Minibinder substitutions against the Brachybacterium tail terminator

The target is a tail terminator protein from Brachybacterium, and the sequence used here may represent just one domain of it.

Target sequence: MTKIIGAWPNTTRLLIAYLSDRTGLPVYSRRPDDGWQSVAPCIWVDRLPGPPSDGFSKTYTFDVEAFHDDLDELNSLVQMLEVYMFTLPSESDTTAHVDDVQCTAEFADVPADDVDLERQVGTFDITVRPHPLPQ

The site runs along the target's N-terminal strand and includes the following helix and nearby strands and loops. The binder is a 92-residue minibinder. Every structure and every binding outcome described here is a computational prediction, not a measurement.

Starting binder sequence: HLPEDVDDVFVLVQSPFSKRKKKRILRDFKRLAKELEKKYPEITVTVTEKPDSILVNIELVPELWANPTEEHMQILQDALNDFIAVVDAWAQ

The binder's first strand pairs with the target's N-terminal strand through backbone hydrogen bonds to target T2, I4, G6 and W8. Binder D7, D8 and E59 form salt bridges in a basic patch made by target R47 and K58. Each candidate is compared with the baseline, the best design so far, which is initially the starting binder.

The first candidate is F10K+V87A. Binder F10, in the first strand, rests against target G6, W8 and P130, while V87, in the second helix, grazes target M1 and K3. The pair is expected to reduce affinity greatly. K10 lies against target I5 and W8, A87 skims target T2, and the binder shifts, with L12 pairing to target K3 instead of I4. Replacing an aromatic ring with a charge on a nonpolar surface is a plausible cause, though neither substitution is tested alone.

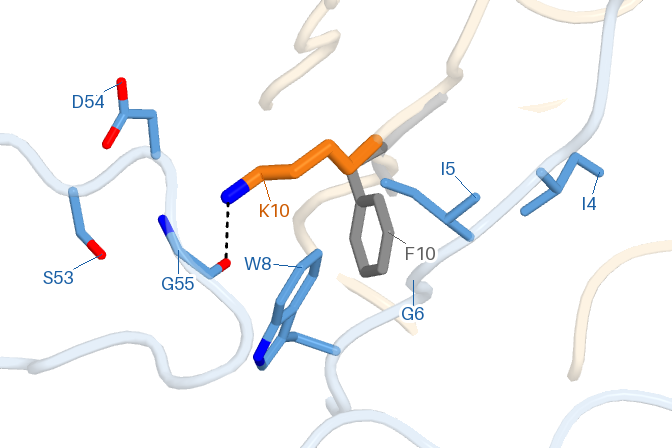
F10K near target I5, G6 and W8, with the old side chain gray, the new one orange and target residues blue. These views use one predicted model apiece and draw its polar contacts as dashes; only those that persist from model to model count as bonds in the text.

L12P changes a first-strand leucine that touches target I4 and shares a backbone hydrogen bond with it. A large reduction in affinity is expected. P12 retains both kinds of contact, so these do little to explain the result. Proline lacks an amide hydrogen and fits poorly within strands, which may strain the pairing.

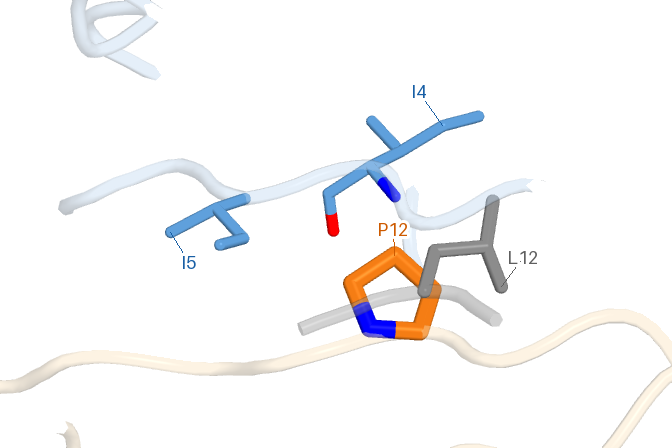
L12P beside target I4 and I5.

In V11Y, the original first-strand valine makes only glancing contact with target K3, I4 and I5. This substitution is expected to enhance affinity and enters the baseline. Tyrosine settles against target K3 and I5, and binder F10 and S15 gain contact with target I4 and M1, respectively. In this setting, the larger ring probably covers surface that valine hardly reaches.

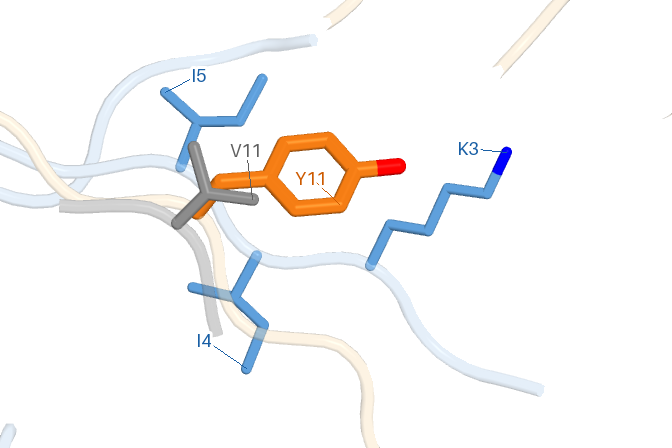
V11Y alongside target K3, I4 and I5.

P3W replaces a proline in the binder's N-terminal loop that leans on target L133. Affinity is expected to fall. Tryptophan meets the same residue, and the contacts offer no clear explanation, although the loop may miss proline's rigidity.

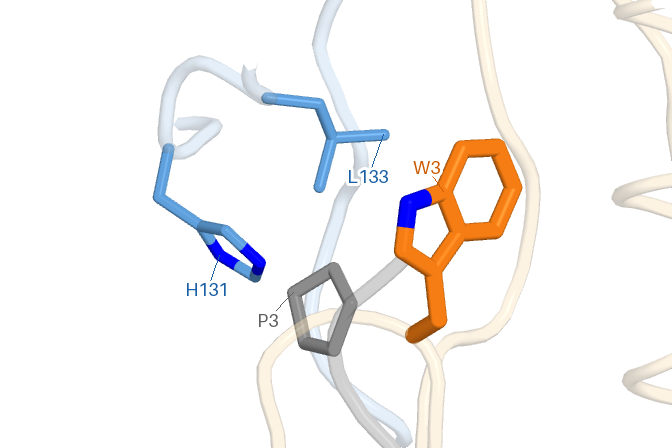
P3W with target H131 and L133.

Binder N67, in the loop before the second helix, lies against target R30. Substituting it, as N67Y, is expected to reduce affinity. Tyrosine only brushes target I16 and S29, and binder W65 loses contact with target P49. The ring may be too bulky to sit where asparagine does.

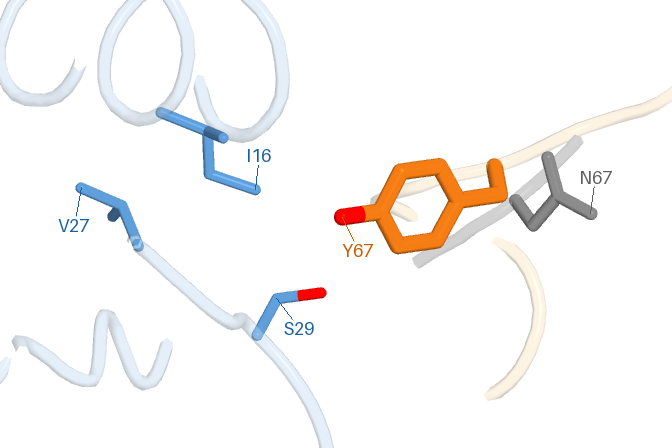
N67Y near target I16, V27 and S29, with the old binder overlaid on the new pose.

V9Y alters a first-strand valine that, in this baseline, is only loosely in touch with target G6 and A7. The expected result is reduced affinity. Tyrosine makes fuller contact with target A7, but binder D7 loses its salt bridge to target R47. The local gain may come at the cost of a more useful interaction.

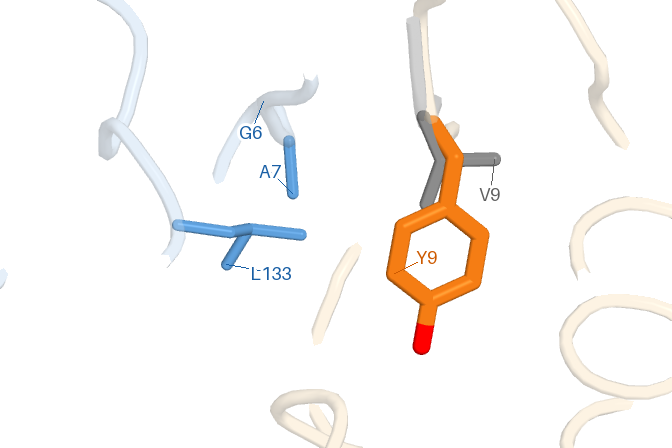
V9Y among target G6, A7 and L133.

Y11V+S15P removes the tyrosine lying against target K3 and I5 and changes a loop serine, just past the first strand, that contacts target M1. Together they are expected to enhance affinity, and both are carried forward. V11 and P15 touch the target only lightly, but binder P16 gains a backbone hydrogen bond with target M1. The new baseline differs from the start only by S15P, which ties its advantage over the start to that proline. It may hold the loop in a shape that extends the pairing.

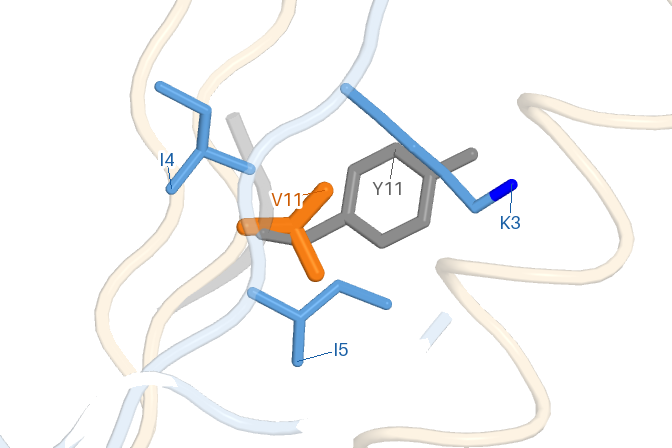
Y11V next to target K3, I4 and I5.

D7S replaces a first-strand aspartate that forms salt bridges with target R47 and K58 and hydrogen bonds with target Y60 and the T11 backbone. The change is expected to reduce affinity. Serine keeps the backbone pairing with target W8 and contact with N10 but loses those other interactions. This basic patch appears to need the carboxylate.

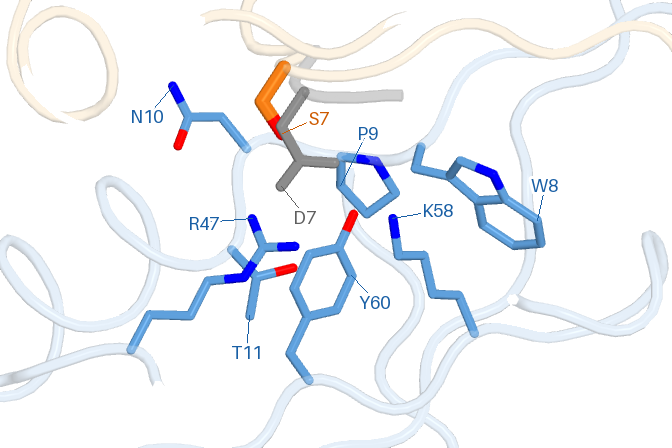
D7S with target residues including T11, R47, K58 and Y60.

D8E lengthens the next binder residue, which pairs with and rests on target W8 and forms a salt bridge with target K58. Enhanced affinity is expected, and E8 joins the baseline. Glutamate preserves those interactions, lies against target K58 and adds hydrogen bonds to target W8 and S53. Its extra methylene probably brings these partners within easier reach without giving up the charge.

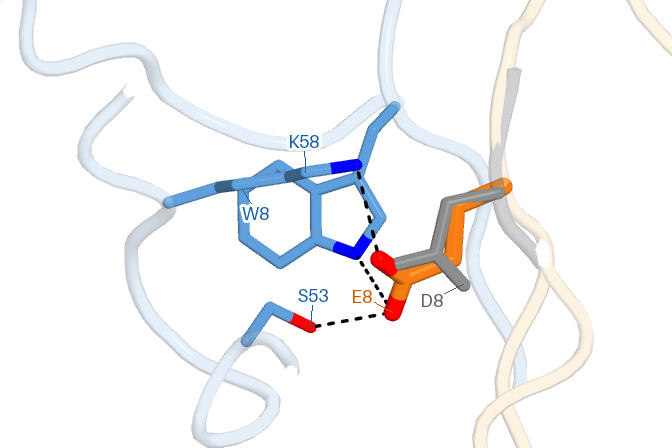
D8E beside target W8, S53 and K58.

In the second helix, D88G removes an aspartate that forms a salt bridge with target K3. This candidate is expected to reduce affinity. Glycine makes no lasting contact with the target. Both the missing charge pair and glycine's low helix propensity could contribute.

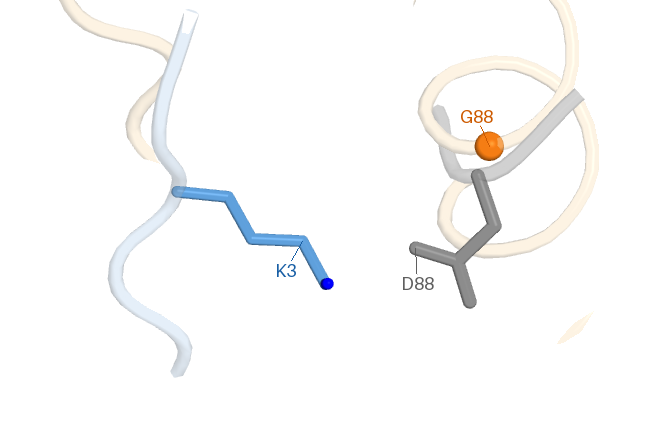
D88G opposite target K3.

A66P changes a binder loop alanine whose backbone hydrogen-bonds to target R13. Affinity is expected to drop. P66 contacts target T12 and S29 and makes a backbone hydrogen bond to target N10 instead, while binder W65 loses its own bond to N10. Proline seems to impose a less favorable loop arrangement despite the added contact.

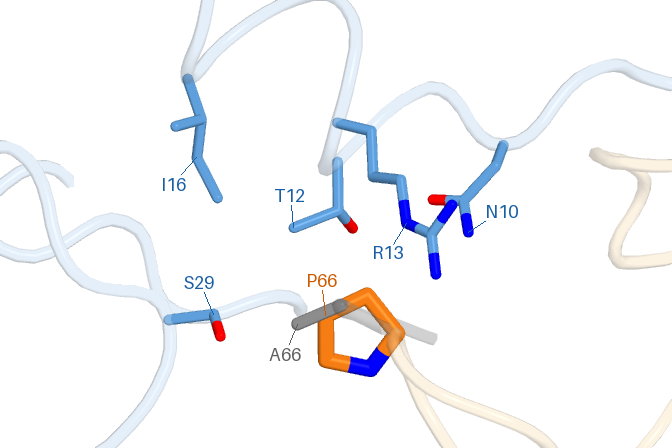
A66P near target N10, T12, R13 and S29.

E8V+L12E alters two first-strand residues: the glutamate engaging target W8, S53 and K58, and the leucine now touching target I4 and F56. The combination is expected to reduce affinity. Backbone pairing survives at both positions, but V8 lacks the salt bridge and side-chain hydrogen bonds, and E12 gives up the nonpolar contacts. Each side chain looks mismatched to its surroundings, though their effects cannot be separated.

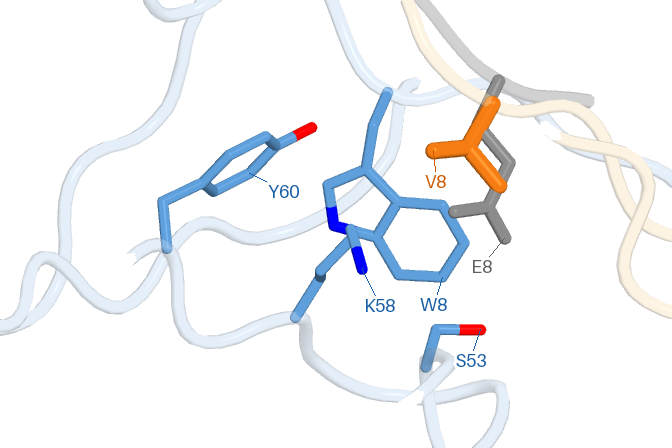
E8V with target W8, S53, K58 and Y60.

K50Q+I84V changes a second-strand lysine that hydrogen-bonds to the backbone of target D54 and a second-helix isoleucine that meets target I5. Expected affinity stays about the same, so the baseline stands. Q50 only grazes target D54, while V84 contacts target K3 and I5. Either both changes are tolerated or their effects cancel.

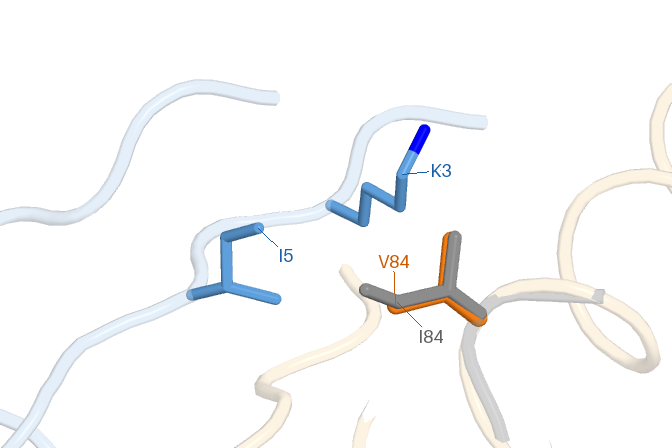
I84V beside target K3 and I5.

Q14P+A66P places prolines at a first-strand glutamine paired with target T2 and at the loop alanine bonded to target R13. A reduction in affinity is expected. P14 loses the pairing, and binder P16 and F17 lose their respective hydrogen bond and contact with target M1. P66 again turns to target N10, T12 and S29. Since A66P is unfavorable alone, the share due to Q14P is uncertain, although the strand end appears to loosen.

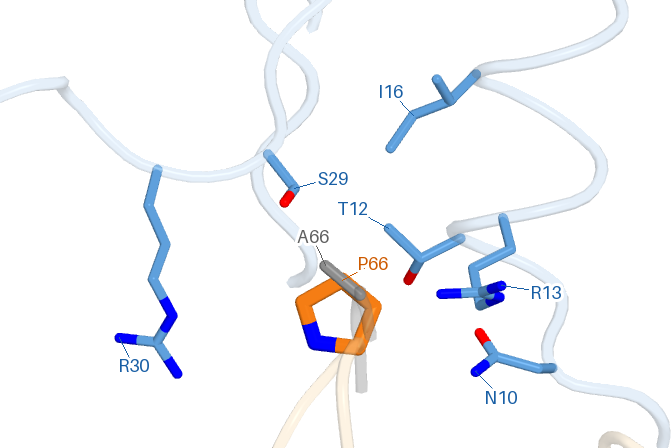
A66P in the double substitution, near target N10, T12, R13 and S29.

Binder I25 reaches from the first helix to target M1, and the next candidate is I25T. It is expected to reduce affinity. Threonine has no persistent target contact, and binder F10 and L12 lose touch with target I4 and F56, respectively. A larger nonpolar side chain probably suits the methionine better and may also support the nearby strand.

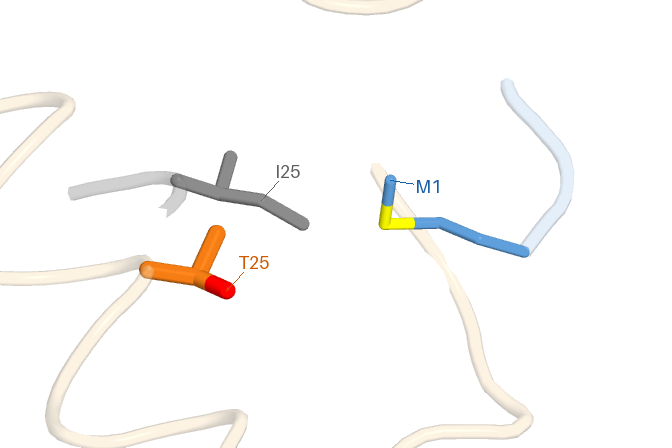
I25T and target M1.

V11Y is now applied to the baseline carrying E8 and P15, where valine lightly touches target K3 and I4. Here it is expected to reduce affinity. Tyrosine again lies against target K3 and I5, but binder D7 loses its salt bridge to target K58, L12 its contact with target F56, and W65 its bond to target N10. The same local contacts thus accompany opposite outcomes, suggesting that the ring's value depends on the rest of the binder.

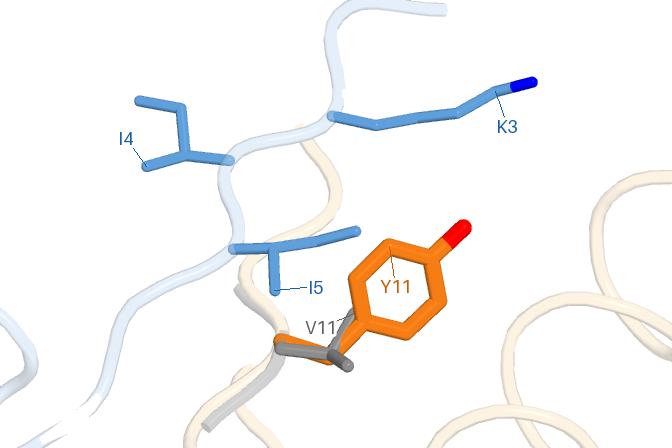
V11Y shown with target K3, I4 and I5.

A66S adds a hydroxyl to the loop alanine whose backbone bonds to target R13. No appreciable change in affinity is expected, and the baseline keeps alanine. Serine preserves that bond and adds one to target S29, which may be worth little more than the bonds to water it replaces.

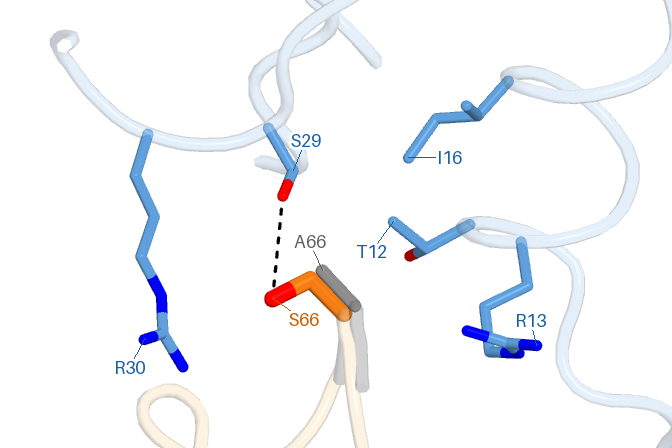
A66S near target T12, R13 and S29.

T46K replaces a second-strand threonine resting on target P52. It is expected to leave affinity essentially unchanged and is not carried forward. Lysine touches the same proline, suggesting that either side chain can supply this simple contact.

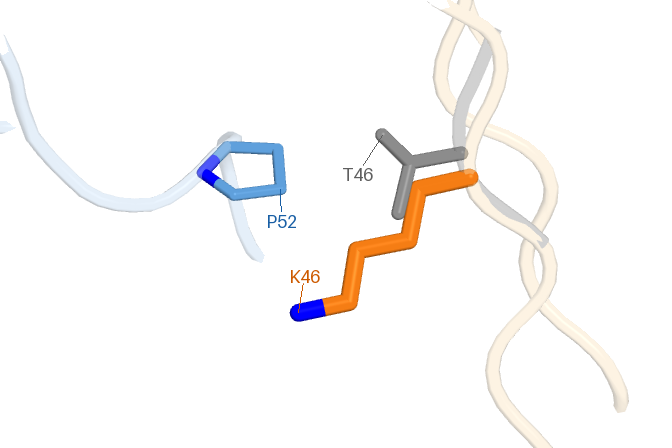
T46K next to target P52.

E8D+A66G shortens both the glutamate engaging target W8, S53 and K58 and the alanine bonded to target R13. The pair is expected to reduce affinity. D8 keeps the salt bridge but loses the side-chain hydrogen bonds, and binder D7 loses its backbone pairing with target W8. G66 retains the bond to target R13. The shorter acid's limited reach fits the earlier D8E result, though a more flexible loop may also contribute.

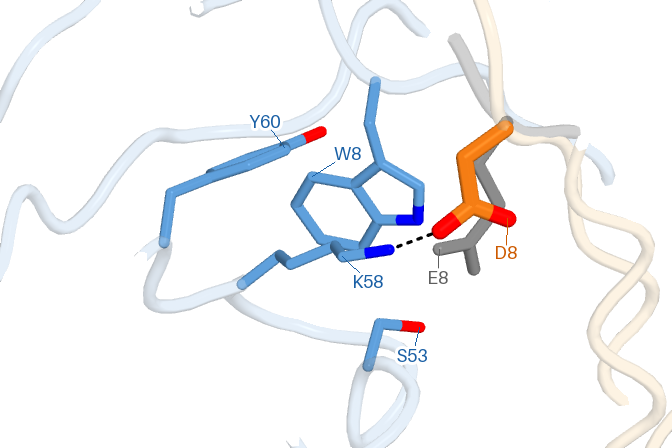
E8D among target W8, S53, K58 and Y60.

The best design overall is the starting binder with D8E+S15P. These substitutions are expected to enhance affinity greatly over the start, and the interface is predicted with confidence.

Final binder sequence: HLPEDVDEVFVLVQPPFSKRKKKRILRDFKRLAKELEKKYPEITVTVTEKPDSILVNIELVPELWANPTEEHMQILQDALNDFIAVVDAWAQ

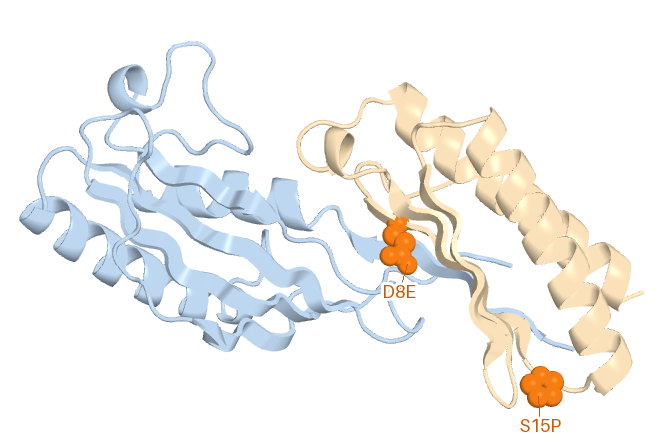
The whole final complex, with the target pale blue, the binder pale orange and the side chains that differ from the start as orange spheres.

The predictions favor a binder whose first strand, from position 7 to 14, pairs with the target's N-terminal strand, followed by a proline at 15 that appears to help extend the pairing to target M1. At one end they favor acids: aspartate at binder position 7 for target R47, K58 and Y60, and the longer glutamate at 8 for target W8, S53 and K58. Farther along they favor nonpolar side chains, with binder F10 against target W8 and P130, L12 against target I4 and F56, and I25 against target M1. Binder D88 complements target K3.

Binder position 46 accepts threonine or lysine, position 66 accepts alanine or serine, and K50Q+I84V is tolerated as a pair. The predictions argue against removing the acids at 7, 8 or 88, placing proline at 12 or 66, or adding large aromatics at 3, 9 or 67. Charges at 10 or 12 and proline at 14 also look unfavorable, though they appear only in combinations. Tyrosine at 11 helps the starting binder, but valine is favored once E8 and P15 are present.